# Designing a minibinder for a Rieske protein

The target is a Rieske (2Fe-2S) protein from Cellvibrionaceae, possibly a single domain of it.

Target sequence: MFHPLEKLHLLHEGYKRAFKVGHLHLLLIQSEGRTFLIENRCPHMDSPLGNGSVRQDIIRCPKHGIEFNLLTGKGSAPGCLAPLKIFTPAYEGNLIGIVL

Starting binder: NAAVERFLKMFIAEMLRLGRKQGFSDKEIREKYEDNGKEVYYEEGIGDDEEKMRKVIKRLAPHYAEQFKQMGARRRAANQ

The two are predicted to dock like this:
């Protein structure tokens, strides 16, 4: 089932917004010509990532400074056990969203 | 409205360019994207500003390109 999140024409560079779909906490990011859809939860301590800084393909967790690759979910911390959950955005009409 | 029709012509031309790359017919593309183009025109408040028409289409093109790629990949997977 397609769950819309945002209109395509509103995805300007620097866009970053949090969404909740059921129990799933999402962060939609438009950065440097790329669109990312990730879980809005740092895997280390479950803190939100919405206030994290984004550069290139990296988001930095604001709580502990751990960086995650937005393409792979891989964290920078030694011994980090769980990667950041990355979702593939879905598209219908003028909307970007998620299929669940 | 002549301005919305000019925008639709430009928008659909870009959708045809992107959709043909993924194997979609002109009929499929026109039927799918005409209403989308109208929505963009009115929500962006384009009016009769031809430079804005071009800028909006250029900004949106990568997102529609990705949409066509996803639809094309699904069609190819379904044919296997």
């Amino acid at each position: 089932m397609f769950h819309p999140l945002e209109k395509l024409h509103l995805l300007h560079e620097g866009y970053k917004r949090a969404f909740k779909v059921g129990h799933l906490h999402l962060l939609l990011i438009q950065s440097e010509g790329r669109t990312f859809l990730i879980e809005n939860r740092c895997p280390h301590m479950d803190s939100p990532l919405g206030n994290g800084s984004v550069r290139q393909d990296i988001i930095r967790c604001p709580k502990h400074g751990i960086e995650f690759n937005l393409l792979t979910g891989k964290g920078s911390a030694p011994g980090c056990l769980a990667p950041l959950k990355i979702f593939t955005p879905a598209y219908e009409g003028n909307l970007i969203g998620i299929v669940l | 409205n002549a301005a919305v029709e000019r925008f639709l012509k430009m928008f659909i031309a870009e959708m045809l360019r992107l959709g043909r790359k993924q194997g979609f017919s002109d009929k499929e593309i026109r039927e799918k994207y005409e209403d989308n183009g109208k929505e963009v025109y009115y929500e962006e408040g384009i009016g009769d500003d031809e430079e804005k028409m071009r800028k909006v289409i250029k900004r949106l093109a990568p997102h529609y390109a990705e949409q066509f790629k996803q639809m094309g990949a699904r069609r190819r997977a379904a044919n296997q």

Every structure and binding effect here is inferred by computation, not observed in an experiment.

## Contacts around the target's Leu8, Tyr91 and Asn94

With Leu60Phe and Gln70Met, the binder likely ranks below the incumbent, which for now is the starting design. Both positions lie on the binder's third helix. Leu60 rests against the target's Leu8 and His9, while Gln70 lies on the target's Tyr91 and hydrogen-bonds to the backbone of its Pro89. Phenylalanine may crowd the first site, and methionine lacks the amide used at the second, but the candidate has no reliable pose to check.

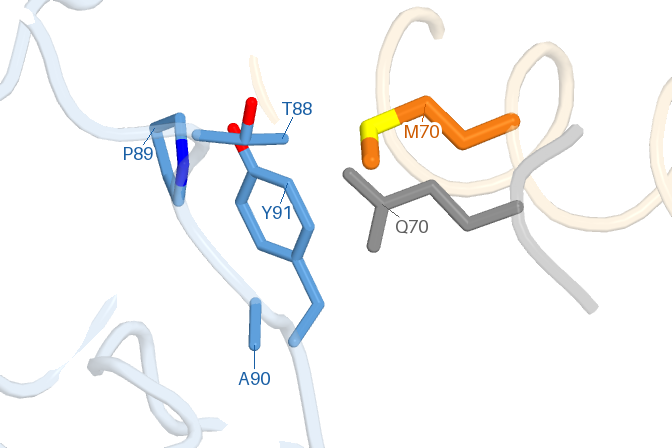
Gln70Met near the target's Pro89 and Tyr91, with the old side chain in gray, the new one in orange and target residues in blue. In every panel, a dashed line is a polar contact in that particular model; the text counts only contacts that most of the models share.

The Asn36Asp and Glu39Lys variant seems, by prediction, to bind less strongly than the incumbent. On the binder's second helix, Asn36 sits against the target's Gly93–Asn94 loop, hydrogen-bonding to Asn94 through its backbone, and Glu39 also bonds to Asn94. Adding one charge and reversing another could upset this neutral patch, though the candidate's placement is uncertain.

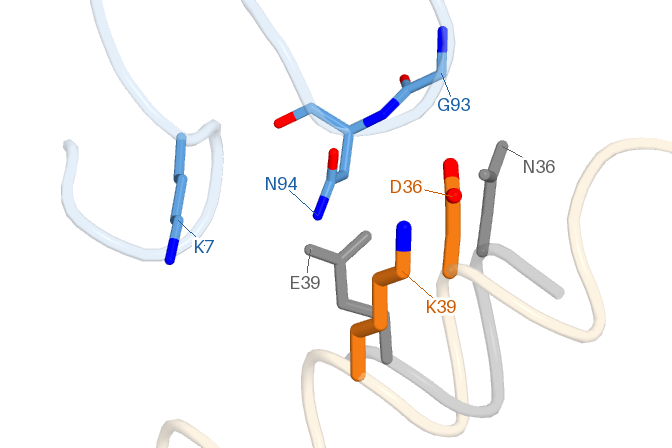
Asn36Asp and Glu39Lys beside the target's Lys7, Gly93 and Asn94.

Predicted affinity decreases with Glu43Thr and His63Gln. Glu43, on the second helix, lies against the target's Lys7 and His9, forming a salt bridge with the former and a hydrogen bond with the latter. His63, on the third, covers the target's Leu8. Threonine has less reach and glutamine has no ring, so either might cover less surface, but no dependable complex emerges.

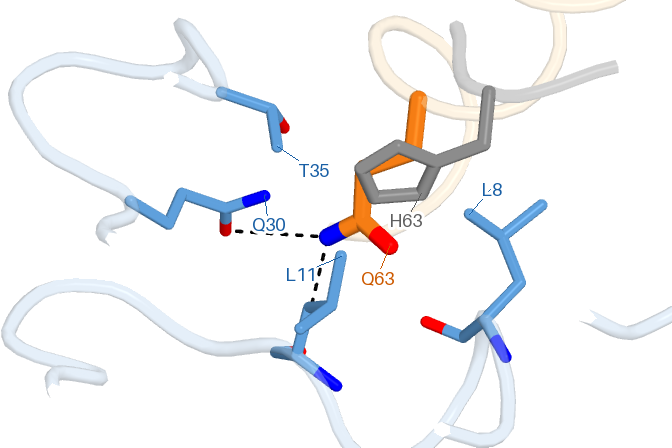
His63Gln with the target's Leu8, Leu11, Gln30 and Thr35.

If Glu43Asp and Gln67Arg are tested together, they should come out behind the incumbent. Gln67, on the third helix, lies against the target's Tyr91 and hydrogen-bonds to the backbone of Gly93. Arginine may be too long for that arrangement, while aspartate shortens the binder's reach toward Lys7 and His9. The model cannot settle on a pose.

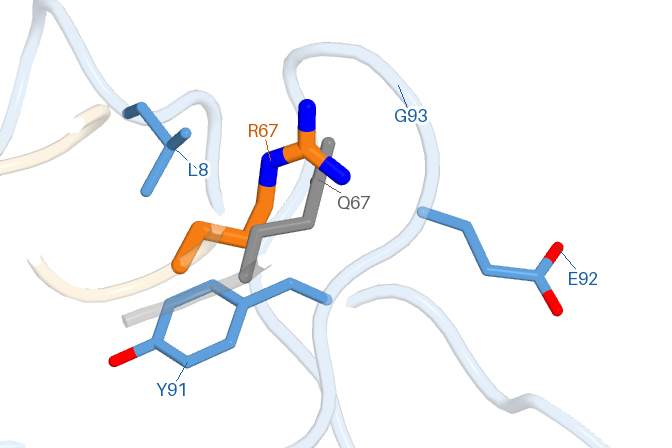
Gln67Arg near the target's Tyr91, Glu92 and Gly93.

With Glu43Lys and Gln70Leu, the binder likely ranks below the incumbent. Lysine brings a positive charge toward the target's Lys7, and leucine cannot make glutamine's hydrogen bond to the Pro89 backbone. Either could hurt, and there is no trustworthy geometry to consult.

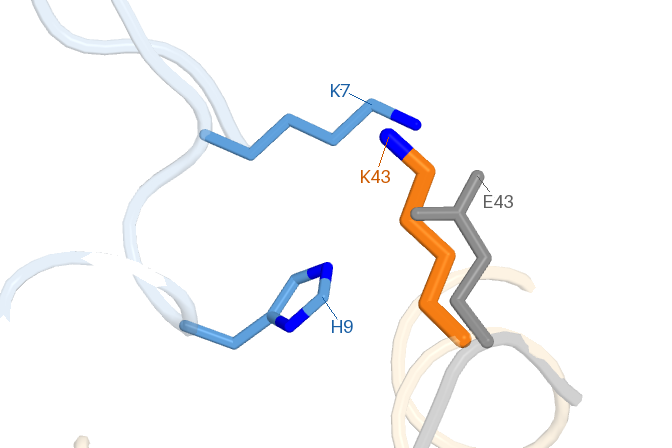
Glu43Lys, laid onto the earlier design's pose, beside the target's Lys7 and His9.

## The target's Gly93–Asn94 loop and Tyr91 strand

The Asn36Tyr and Gly72Ala variant appears to bind more strongly than the incumbent in the predictions. Tyr36 lies against the target's Gly93 and Asn94, as asparagine did, though the backbone hydrogen bond is not seen here. A flat ring plausibly suits the open surface that a glycine leaves. Position 72 makes no lasting target contact before or after, but alanine may steady the third helix. The credit cannot be divided, and both changes go forward in the new incumbent.

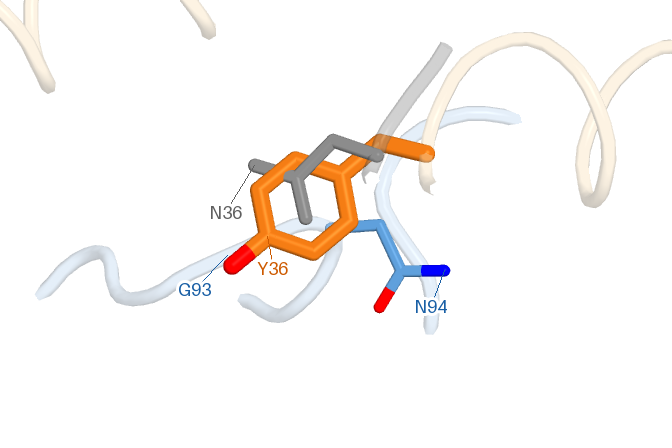
Asn36Tyr against the target's Gly93 and Asn94.

Predicted affinity falls steeply with Glu39Tyr and Gln67Phe. Glu39 hydrogen-bonds to the target's Asn94 and Gln67 to the Gly93 backbone, so bulky rings replace flexible polar groups along the same loop. Crowding and lost hydrogen bonds are both plausible, though the candidate cannot be placed with confidence.

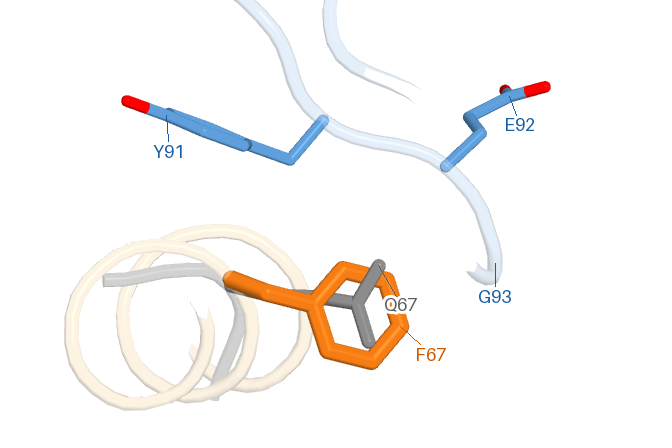
Gln67Phe beside the target's Tyr91, Glu92 and Gly93.

In a test, Leu60Ala with Glu66Arg should finish behind the incumbent. Ala60 still touches the target's His9 but no longer reaches Leu8. On the same helix, Arg66 keeps glutamate's contact with Tyr91 and adds a hydrogen bond to the target's Thr35. The binder's His63 leaves Tyr91, meeting Gln30 and bonding to the Leu11 backbone. These new contacts apparently fail to make up for the lost packing.

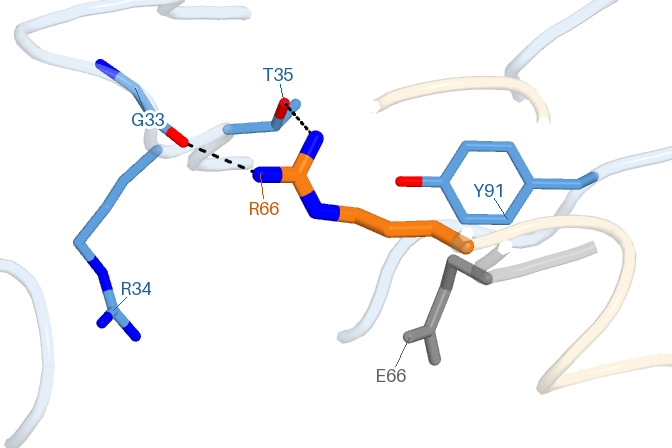
Glu66Arg with the target's Arg34, Thr35 and Tyr91.

With Glu43Arg and Leu60Gln, the binder likely ranks far below the incumbent. Arginine replaces the acid paired with the target's Lys7, and glutamine puts a polar amide where leucine meets Leu8 and His9. Charge repulsion and poorer hydrophobic contact are reasonable suspects, although no credible pose is found.

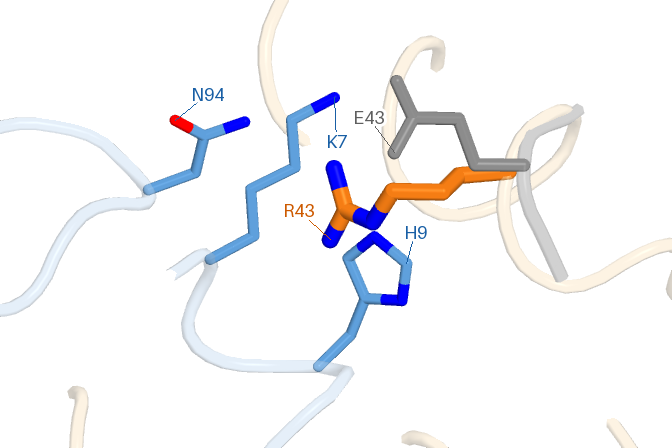
Glu43Arg, laid onto the earlier design's pose, near the target's Lys7, His9 and Asn94.

The Tyr64Gln and Gln70Phe variant is predicted to bind much less strongly than the incumbent. Tyr64, on the third helix, leans on the target's Leu8, and Gln70 now hydrogen-bonds to the backbone at Pro89 and Tyr91. The changes remove a ring from a greasy contact and an amide from a polar one. Both look costly, but the complex is too uncertain to say which matters more.

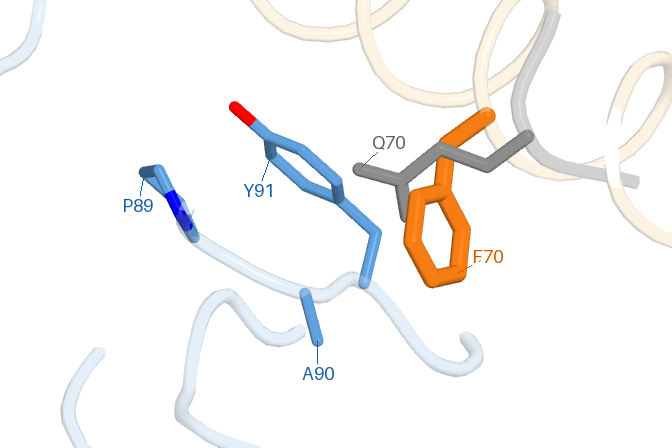
Gln70Phe next to the target's Pro89, Ala90 and Tyr91.

Computed affinity drops sharply with Val40Ile and Gln67Arg. Val40, on the second helix, touches the target's His9, and isoleucine adds only a methyl group's bulk. Arginine is the bigger departure, displacing the amide that bonds to the Gly93 backbone. It has now appeared in different losing pairs, which casts suspicion on it, though again the pose is unresolved.

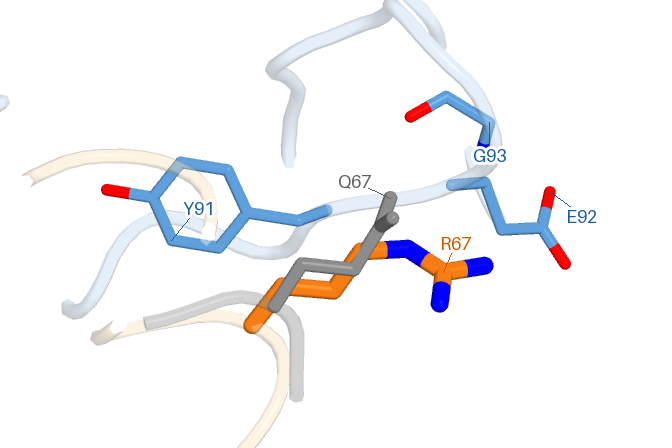
Gln67Arg by the target's Tyr91, Glu92 and Gly93.

Put to the test, Glu39Asp with Tyr64Leu should trail the incumbent by a wide margin. Aspartate keeps the charge but may be too short to hydrogen-bond to the target's Asn94. Leucine remains hydrophobic but offers Leu8 a smaller surface than tyrosine does. Conservative as they look, the changes leave no convincing binding mode.

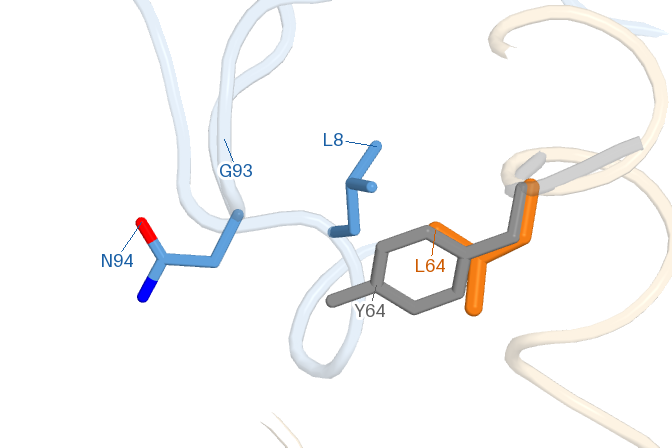
Tyr64Leu with the target's Leu8, Gly93 and Asn94.

## The target's Lys7–His12 stretch and neighboring loop

With Tyr36His and Arg59Glu, the binder likely ranks far below the incumbent. Histidine offers the target's Gly93 and Asn94 a smaller, more polar ring. Arg59, on the third helix, lies against the target's His12 and donates a hydrogen bond to the His9 backbone, which glutamate normally cannot do. This reasoning rests on the incumbent, since the candidate's own pose is unreliable.

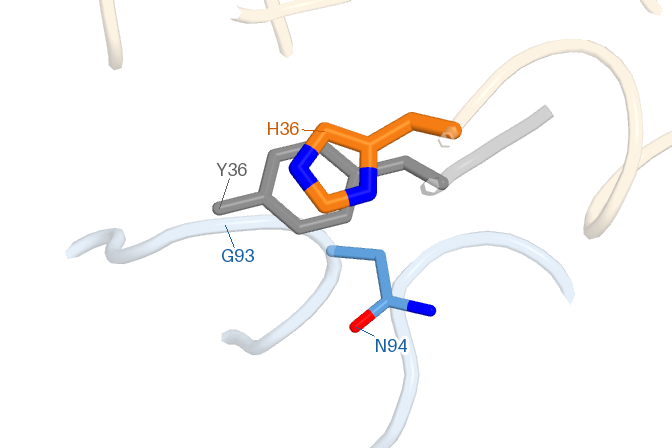
Tyr36His beside the target's Gly93 and Asn94.

The Glu43Asp and Arg74His variant seems to bind the target much more weakly in the model. Asp43 keeps the salt bridge to the target's Lys7, but touches His9 without hydrogen-bonding to it. Arg74, on the third helix, only grazes Tyr91, and histidine makes no stable contact. Elsewhere, the binder's Glu44 loses its bond to His9, His63 slips off Tyr91, and Gln70 trades its bond to the Tyr91 backbone for simple contact. The salt bridge alone is evidently not enough to preserve the fit.

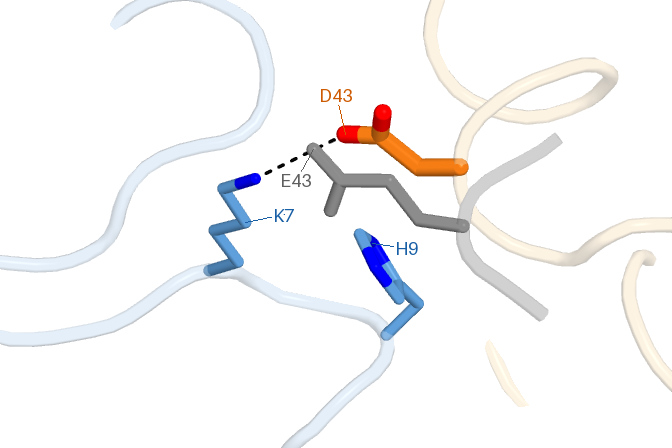
Glu43Asp with the target's Lys7 and His9.

Predicted affinity decreases greatly with Tyr36Thr and Gln67Arg. Small, branched threonine would cover less of the target's Gly93–Asn94 loop, while arginine again replaces the glutamine bonded to it. Altering both holds on one loop may explain why no clear pose forms.

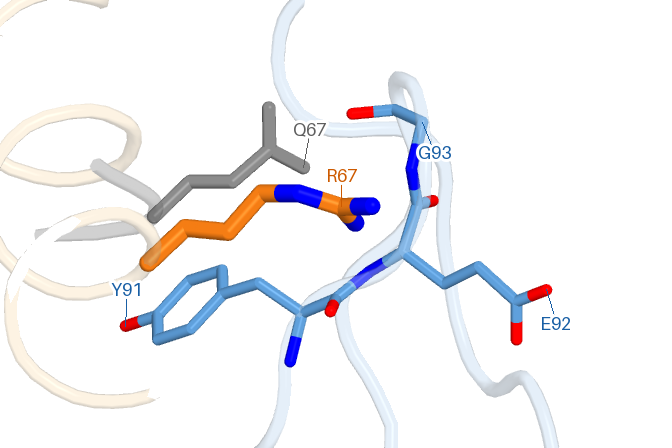
Gln67Arg alongside the target's Tyr91, Glu92 and Gly93.

If Arg59Ser and Gln67Ile are tested, they should come out far behind the incumbent. Serine is probably too short to reach the target's His9 backbone or His12, and isoleucine's side chain cannot hydrogen-bond to Gly93. Links to separate stretches of target backbone are thus at risk, and the candidate's position remains undetermined.

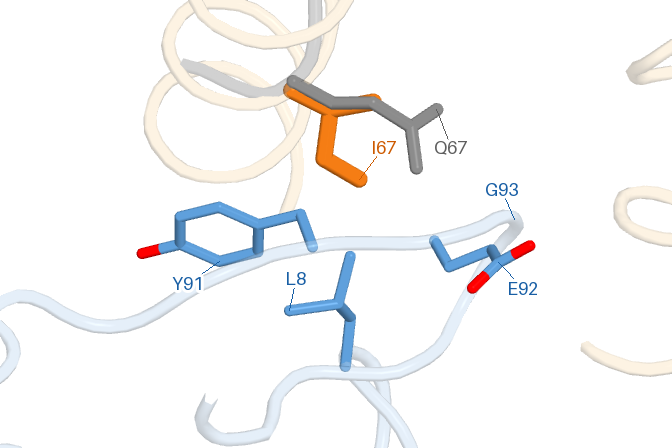
Gln67Ile near the target's Leu8, Tyr91 and Gly93.

With Val40Asn and Leu60His, the binder likely ranks below the incumbent. Asn40 gives up valine's contact with the target's His9 and just brushes Asn94, while His60 still meets Leu8 and His9. The binder's His63 gains a hydrogen bond to Tyr91, but Glu44 and Arg59 lose theirs to His9, and Glu43 no longer lies against Lys7. More polar side chains here may disturb the fit around His9.

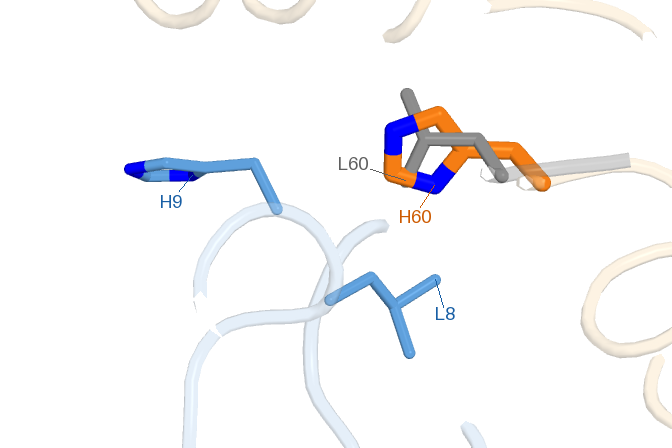
Leu60His against the target's Leu8 and His9.

The Glu44Gln and Tyr64Leu variant appears, computationally, to bind less strongly than the incumbent. On the second helix, Gln44 stays against the target's His9 without glutamate's hydrogen bond, and Leu64 still touches Leu8. The binder also loses packing from Tyr36 to Gly93 and from Glu43 to Lys7, suggesting a looser fit. Since a pose survives here, Leu64 alone probably does not explain its disappearance in the pairing with Glu39Asp.

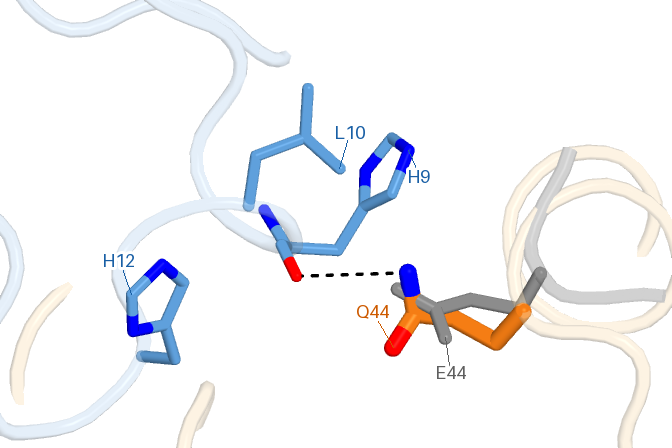
Glu44Gln near the target's His9, Leu10 and His12.

Predicted affinity rises substantially with Glu43Leu and Lys55Arg. Leu43 lies against the target's His9, giving up glutamate's hydrogen bond there and its salt bridge to Lys7. Position 55, on the third helix, has no persistent target contact either way. The binder's His63 gains a hydrogen bond to Tyr91 and leaves Leu11, while Glu44 loses its bond to His9 and Leu60 stops touching it.

The contacts alone do not explain so large a gain. Leucine may cover the histidine ring without the cost of stripping water from a charge, and it favors helix formation, but its effect is not separated from that of Arg55. Both changes are kept.

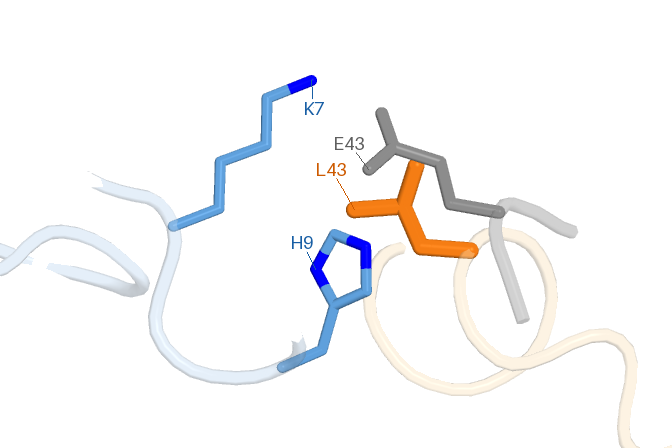
Glu43Leu beside the target's Lys7 and His9.

## What this target wants from a binder

The best design overall carries Asn36Tyr, Glu43Leu, Lys55Arg and Gly72Ala. It is predicted to bind far better than the start, with a confidently modelled interface.

Final binder: NAAVERFLKMFIAEMLRLGRKQGFSDKEIREKYEDYGKEVYYLEGIGDDEEKMRRVIKRLAPHYAEQFKQMAARRRAANQ

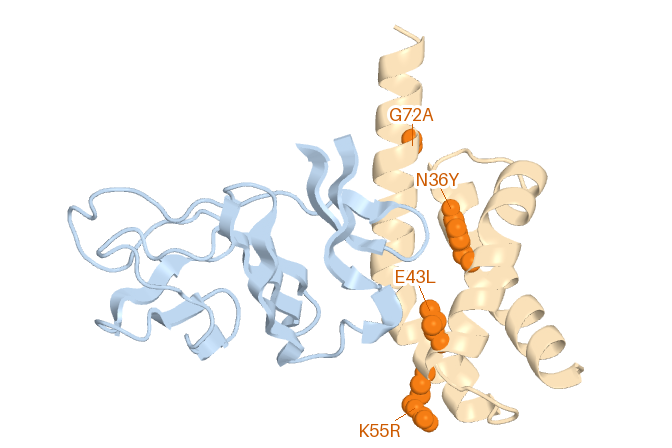
The final complex, with the target in pale blue, the binder in pale orange and side chains that differ from the start as orange spheres.

The predictions favor covering the target's Leu8 and His9 with substantial side chains. The binder's Leu60, His63 and Tyr64 gather on Leu8, while Leu43 and Glu44 meet His9. Arg59 supplies a long hydrogen-bond donor for the His9 backbone and rests on His12. The salt bridge to Lys7 appears dispensable, although leucine is the only replacement at binder position 43 found in a winning candidate.

Along the target's Pro89–Asn94 stretch, they favor a ring at binder position 36 and polar groups with the right reach. Tyr36 covers Gly93 and Asn94, and in the final model its backbone joins Glu39 and Tyr64 in hydrogen-bonding to Asn94. His63, Glu66 and Gln67 surround Tyr91, with His63 also bonding to it. The amides of Gln67 and Gln70 suit the target's backbone at Gly93, Pro89 and Tyr91.

The predictions disfavor arginine or hydrophobic residues at binder position 67, hydrophobic residues at 70, positive or short polar side chains at 43, smaller residues at 59 and 64, and the replacements tried for Glu39, Val40 and Leu60. Every change comes paired with another, so these preferences are firmest where the same position disappoints with several different partners.